Interviewer: The target is a thioesterase family protein from Desulfobacteraceae: MPLENTPFTQSIDIRFADTDANGHVFFANYLTYFDTAFLKYLDHISCSFDWFIQNNMNFYYVEACSQYKSALTYGDEILVSVTISKFGRTSFTIAFEGKHATSGRLAATGHIVAVVVDKATEAPVEIPEAFKIATRIAHQS

The starting binder is this nanobody: QVQLVETGGGLVQPGGSLRLSCTASGFPVSKYMSTWYRQAPGKQRELVAVILKRGSDINYTDSVRGRFTISRDNTKNMVYLQMNSLKPEDTAVYYCNVNSNNSWGQGTQVTVSS

A model of the two together, with the target as the first chain:
């Protein structure tokens, strides 16, 4: 198999405001890093949030989960890897891995489950085939 | 004001070829996903081909893979669909879309019959 199976990765600088009294990233902010990276991933695959809106769709997060492996501090950089690990009919699961940029040390893993809805009614709708294809193209390159 | 105009459809025998063109005005096609869809009578509109902002990121629905080629000319602001080895089941109205599904043009009719 080729060595080109690298997922999309987004770099994020850790700000002082992200840290808690222990001098480490406050646990909840890892979810904001995951969300930030996912939105950049969507831009990368040409299915930005605006693309959803213009297609009369929206998505809502219905589940988020994080596992914390090691701490990050102010001045660190986290590299967040994004993949779509599962498709349902109206939902999809986004898998995340956050690493310390300079050492490669694993800081966090997690996932988010999103549901695609009709923009006007907010009822769940089938995930567009164009979105599924775009996610396949990004993983294969 | 954004407009998309599809051209190049026609009547063709099985095994023949057609090239569809999509002319975009009011915005550059290079900054968006471009798609071709088709709709046969009595059926839902279905995806045919996708080209992302990075023009080498291309994919097709299985029924047309190897026969159809999507491409983009950024200097002419056009998207194309080269259709080879046409089959009767390819008969449909073909629509292009760039970044939005809210507004559809008239499309261009492709009819494949002996």
């Amino acid at each position: 198999m080729p060595l080109e199976n690298t997922p999309f990765t987004q770099s994020i600088d850790i700000r002082f405001a992200d840290t808690d009294a222990n001098g480490h990233v406050f646990f909840a902010n890892y979810l904001t890093y995951f969300d930030t990276a996912f939105l950049k991933y969507l831009d990368h695959i040409s299915c930005s949030f605006d693309w959803f809106i213009q297609n009369n769709m929206n998505f809502y997060y219905v589940e988020a989960c994080s596992q914390y492996k090691s701490a990050l501090t102010y001045g660190d950089e986290i590299l967040v890897s994004v993949t779509i690990s599962k498709f349902g009919r109206t939902s999809f699961t986004i898998a995340f891995e956050g690493k310390h940029a300079t050492s490669g040390r694993l800081a966090a893993t997690g996932h988010i489950v999103a549901v695609v809805v009709d923009k006007a009614t907010e009822a769940p709708v089938e995930i567009p085939e164009a979105f599924k294809i775009a996610t396949r193209i990004a993983h294969q390159s | 004001q954004v407009q998309l105009v599809e051209t190049g459809g026609g009547l063709v025998q099985p095994g023949g070829s057609l090239r569809l063109s999509c002319t975009a005005s009011g915005f550059p096609v290079s900054k968006y996903m471009s798609t071709w869809y088709r709709q046969a009578p009595g059926k839902q509109r279905e995806l045919v081909a996708v080209i992302l902002k990075r023009g080498s990121d291309i994919n097709y629905t299985d029924s047309v893979r190897g026969r159809f080629t999507i491409s983009r000319d950024n200097t002419k602001n056009m998207v194309y669909l080269q259709m080879n080895s046409l089959k009767p089941e390819d008969t449909a109205v073909y629509y292009c879309n760039v970044n939005s599904n809210n507004s559809w043009g008239q499309g261009t009719q492709v009819t494949v019959s002996s």

Where do they meet?

Designer: At a mostly helical site, around target residues D43 to N56 and E129 to I137. The binder's CDR2 and framework L47 cover a hydrophobic patch including target I133 and I137, while CDR3 meets the target's polar Q54, N55 and N56. Numbering is sequential, not an antibody scheme. All structures and binding changes here are computed predictions, not observations.

Interviewer: Would I regret ordering the binder mutation R54->D?

Designer: Probably; predicted binding gets worse. Binder R54, in CDR2, has no steady target contact, yet with aspartate the nanobody cannot be placed reliably. Charge reversal may matter, but the contacts don't explain it.

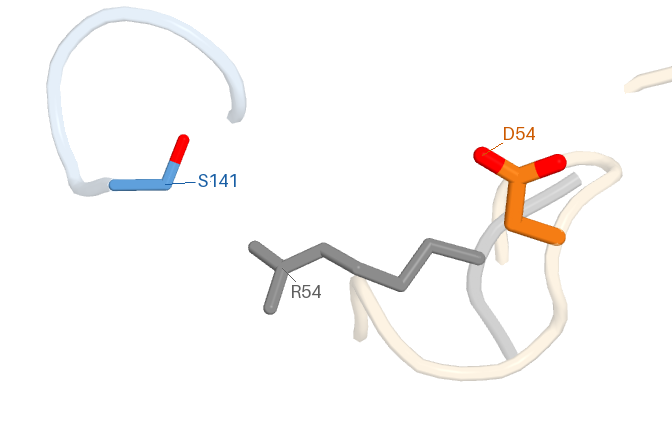
R54->D near target S141, with the old side chain gray, the new one orange and target residues blue. Throughout, dashed lines are the polar contacts of just the one model drawn; the text follows the consensus of the predictions, so the two can differ.

Interviewer: Should I expect L52->N + N99->V to boost binding?

Designer: No, expect a decline. Binder L52 rests against target I45, S46, A134 and I137, and binder N99 hydrogen-bonds to target Q54. The variant has no dependable pose. A polar amide plausibly suits that greasy patch poorly, though either mutation could be responsible.

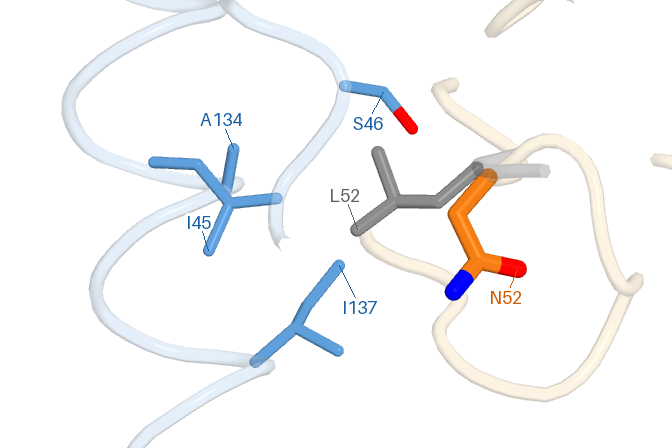
L52->N, laid onto the earlier pose, with target I45, S46, A134 and I137.

Interviewer: Give me a call on N102->S: keep, cut, or indifferent?

Designer: Indifferent; modelled binding is flat, so the incumbent stays. In CDR3, N102 hydrogen-bonds to target N56 and the Q54 backbone. The shorter serine loses both bonds, suggesting they contribute little overall.

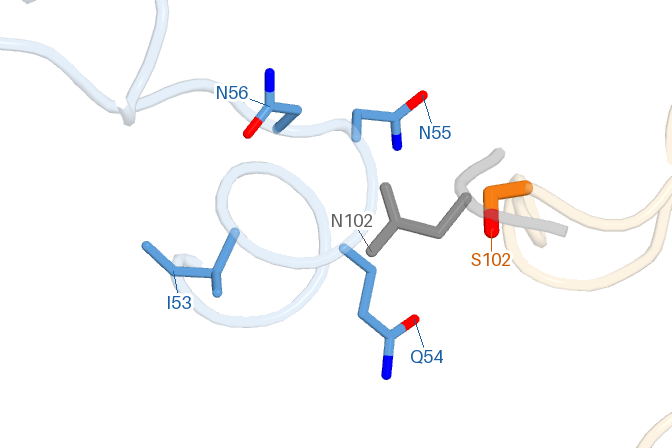
N102->S beside target Q54, N55 and N56.

Interviewer: Is M33->S better, worse, or the same as the incumbent?

Designer: Worse, by prediction. M33, in CDR1, leans on target W51, and serine leaves the pose uncertain. A small hydroxyl group probably cannot replace methionine's long nonpolar reach.

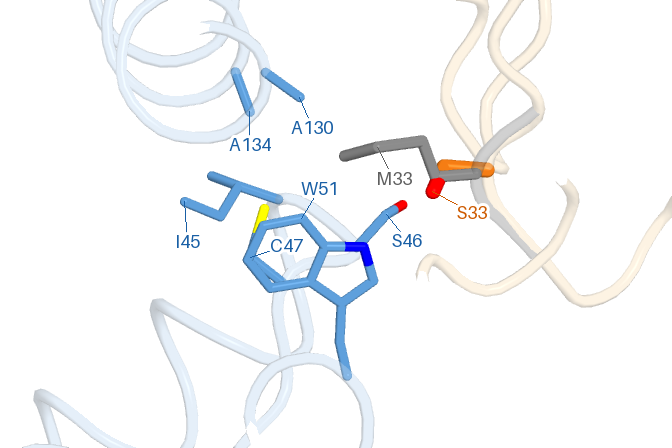
M33->S, laid onto the earlier pose, with target S46, W51 and A130.

Interviewer: Is N99->W something I'd regret ordering?

Designer: Not really; predicted binding is about unchanged, and the incumbent stands. This CDR3 position swaps a hydrogen bond to target Q54 for packing against it, apparently an even trade.

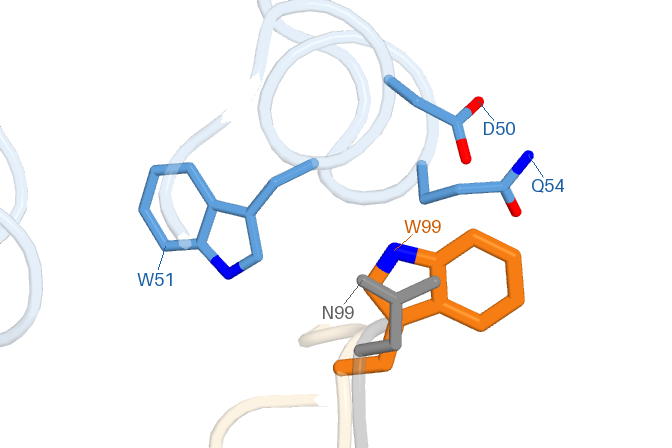
N99->W with target D50, W51 and Q54.

Interviewer: Should S100->K + N102->A boost binding?

Designer: No, expect it to fall. Both original residues hydrogen-bond to the target's Q54 backbone, N102 also to target N56, and the variant finds no convincing placement. Since serine is tolerated at 102, I suspect the long, charged lysine, but neither mutation is tested alone.

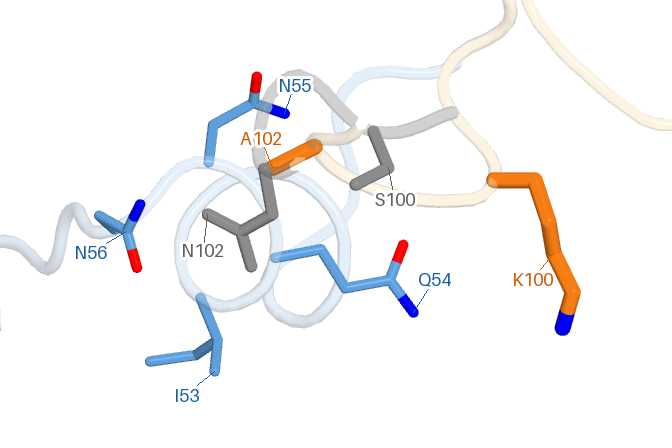
S100->K + N102->A beside target Q54, N55 and N56.

Interviewer: Keep, cut, or indifferent on N102->H?

Designer: Keep; predicted binding improves, making this the incumbent. Histidine gives up the bond to target Q54 but retains the one to N56 and packs against that residue too. The ring may supply contact area that asparagine and serine lack. Elsewhere, binder N59 gains a hydrogen bond to the target's I133 backbone.

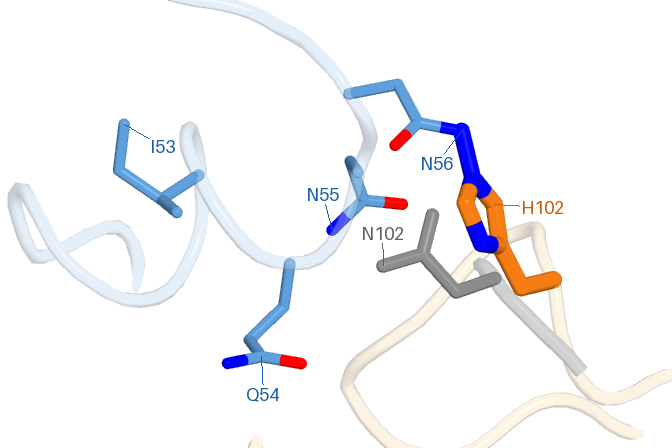
N102->H beside target Q54, N55 and N56.

Interviewer: Is L52->M + I58->L better, worse, or the same?

Designer: Far worse, as modelled. In the incumbent's CDR2, L52 contacts target I45, S46 and I137, while I58 only grazes I137. No trustworthy pose remains afterwards. Both replacements are hydrophobic, so shape probably matters, though I can't say at which position.

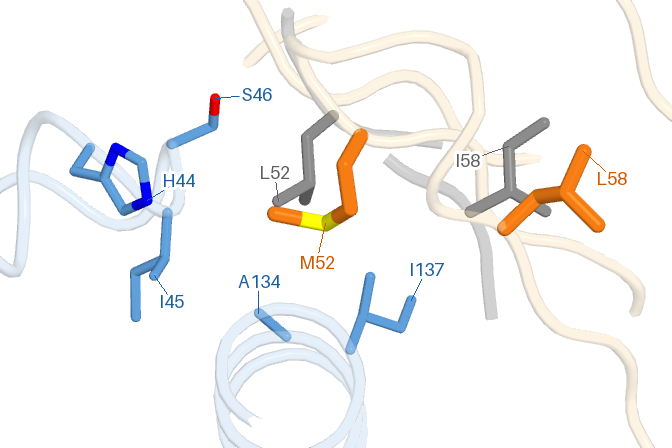
L52->M + I58->L with target I45, S46, A134 and I137.

Interviewer: Would I regret R54->D on this incumbent?

Designer: Probably; computed binding gets far worse. Again the arginine has no consistent partner, and again aspartate leaves the placement unresolved. Perhaps extra negative charge is unwelcome at a site containing target D43, but no contact establishes that.

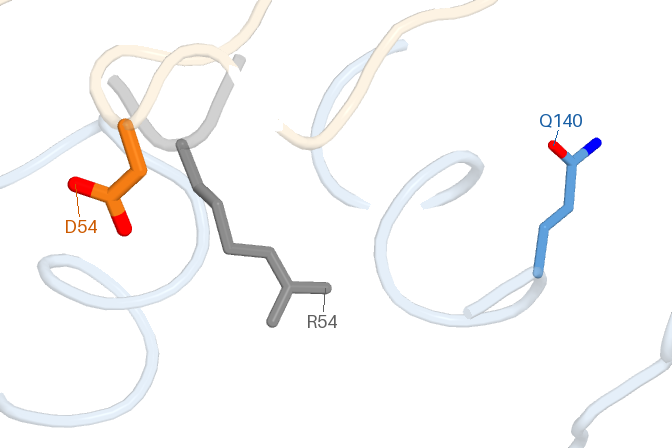
R54->D near target Q140.

Interviewer: Should I expect a boost from Y32->L + N59->W?

Designer: Yes, a large one is predicted, and both mutations carry forward. In CDR1, L32 brushes target S46, where tyrosine has no steady contact. In CDR2, W59 loses the backbone hydrogen bond but still packs against target I133 and I137. A broad indole plausibly covers those isoleucines better, although the pair shares the credit. Binder M33, L52 and K53 also gain contacts with target A130, A134 and H44, respectively.

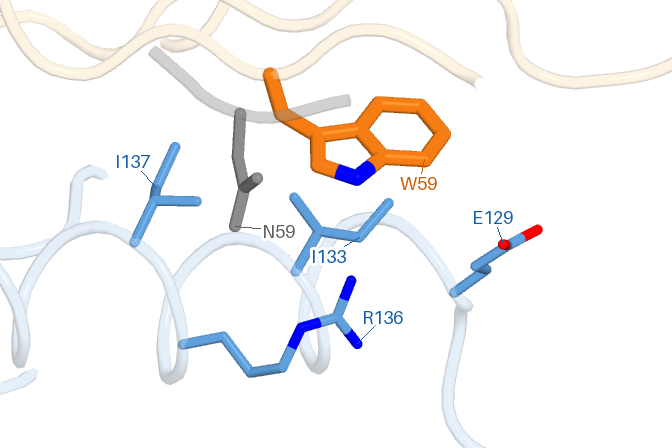
N59->W with target E129, I133, R136 and I137.

Interviewer: What's your call on V50->I?

Designer: Indifferent; predicted binding is level, so valine stays. Isoleucine's extra carbon extends this CDR2 contact from target I133 to A130 as well, but binder L47 loses touch with I133. The changes may cancel.

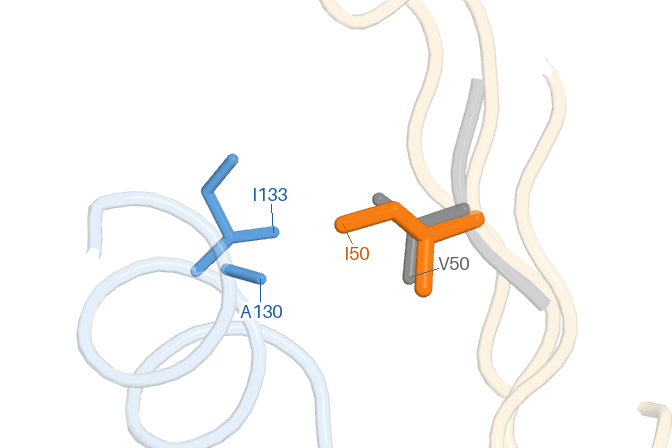
V50->I with target A130 and I133.

Interviewer: How does D57->P compare with the incumbent?

Designer: Worse, the prediction says. Proline keeps this CDR2 position's contact with target I137 and adds S141. Binder L32 and M33 gain target W51 while binder N99 loses it; binder K53 trades packing on target H44 for S46; and binder L47 loses target I133. Proline's constrained backbone may shift the whole fit.

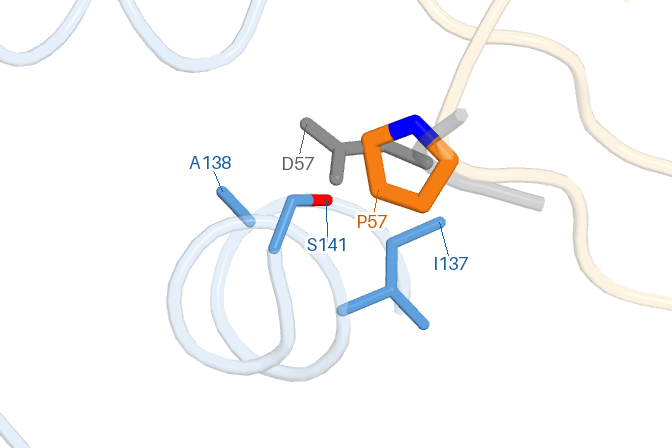
D57->P with target I137, A138 and S141.

Interviewer: Would I regret ordering L32->H?

Designer: No, it improves predicted binding and becomes the incumbent. Histidine, like leucine, only skims target S46, so the benefit looks indirect. Binder F27 now meets target Q54 and binder N99 hydrogen-bonds to target D50, although binder L52 loses target I45.

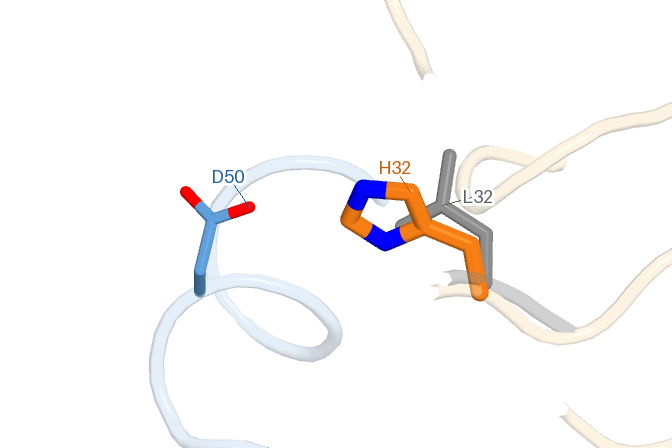
L32->H near target D50.

Interviewer: Should I expect H32->L + M33->L to boost binding?

Designer: No, expect a decline. L32 goes beyond histidine's glancing contact to reach target D50 and W51. L33 keeps target A130 and adds W51 and S46, including a backbone hydrogen bond to the latter. CDR3 gains backbone bonds to target N55, yet binder N99 loses target D50 and binder K53 loses target H44. More contacts needn't mean a better fit. Undoing the histidine could itself explain the decline, so L33's effect is unclear.

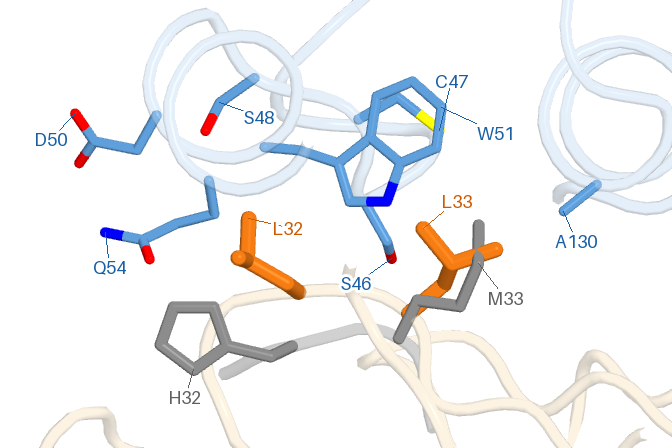
H32->L + M33->L with target S46, D50, W51 and A130.

Interviewer: Keep, cut, or indifferent on F27->T + L52->F?

Designer: Cut; modelled binding worsens sharply. Threonine in CDR1 loses the contact with target Q54. F52 holds target A134 and I137 and gains I133, but drops S46 and A138. Despite some gains elsewhere, binder K53 loses its salt bridge to target D43 and its contact with H44. The bulkier ring may displace CDR2, though the mutations aren't separated.

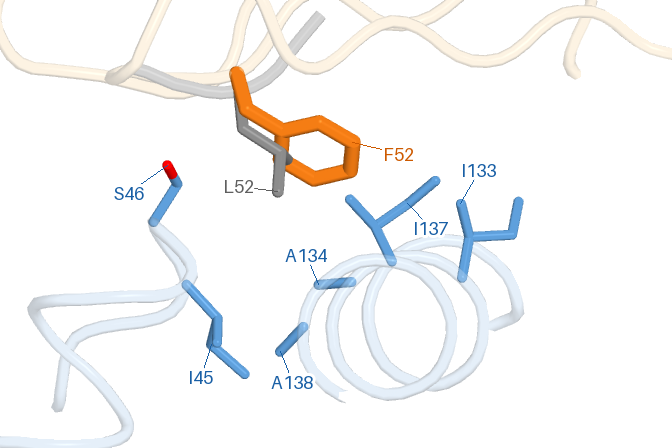
L52->F with target S46, I133, A134, I137 and A138.

Interviewer: Which design comes out best overall?

Designer: The one carrying Y32->H + N59->W + N102->H, predicted to bind far better than the start, with a confidently modelled interface: QVQLVETGGGLVQPGGSLRLSCTASGFPVSKHMSTWYRQAPGKQRELVAVILKRGSDIWYTDSVRGRFTISRDNTKNMVYLQMNSLKPEDTAVYYCNVNSNHSWGQGTQVTVSS

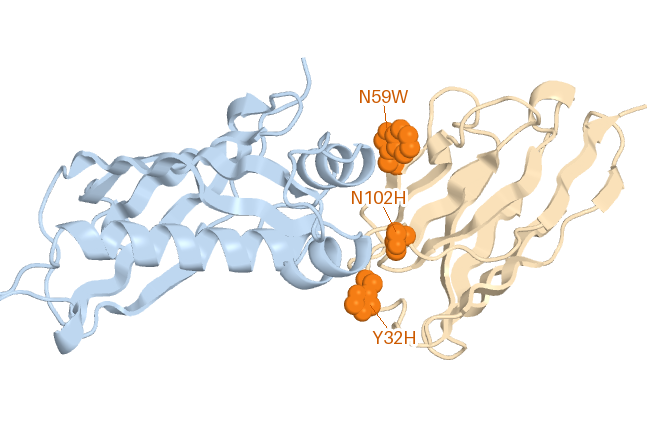
The final complex, target pale blue and binder pale orange, with side chains that differ from the start as orange spheres.

Interviewer: So what does this target want from a binder?

Designer: The predictions favor hydrophobic cover for the target's A130, I133, A134 and I137, supplied by binder M33, L47, V50, L52 and a large aromatic at 59. Beside that, they favor a positive binder K53 paired with target D43, and binder D57 bonding to the target's H139 backbone. Polar CDR3 residues 99 to 101 hydrogen-bond to target D50, Q54 and N55, while the rings of binder F27 and H102 lie against target Q54 and N56. Histidine is preferred over leucine at binder 32.

In the binder, they argue against aspartate at 54, serine at 33 and proline at 57. Every replacement of L52 also fares worse, though always alongside another mutation, so leucine remains the safest choice there.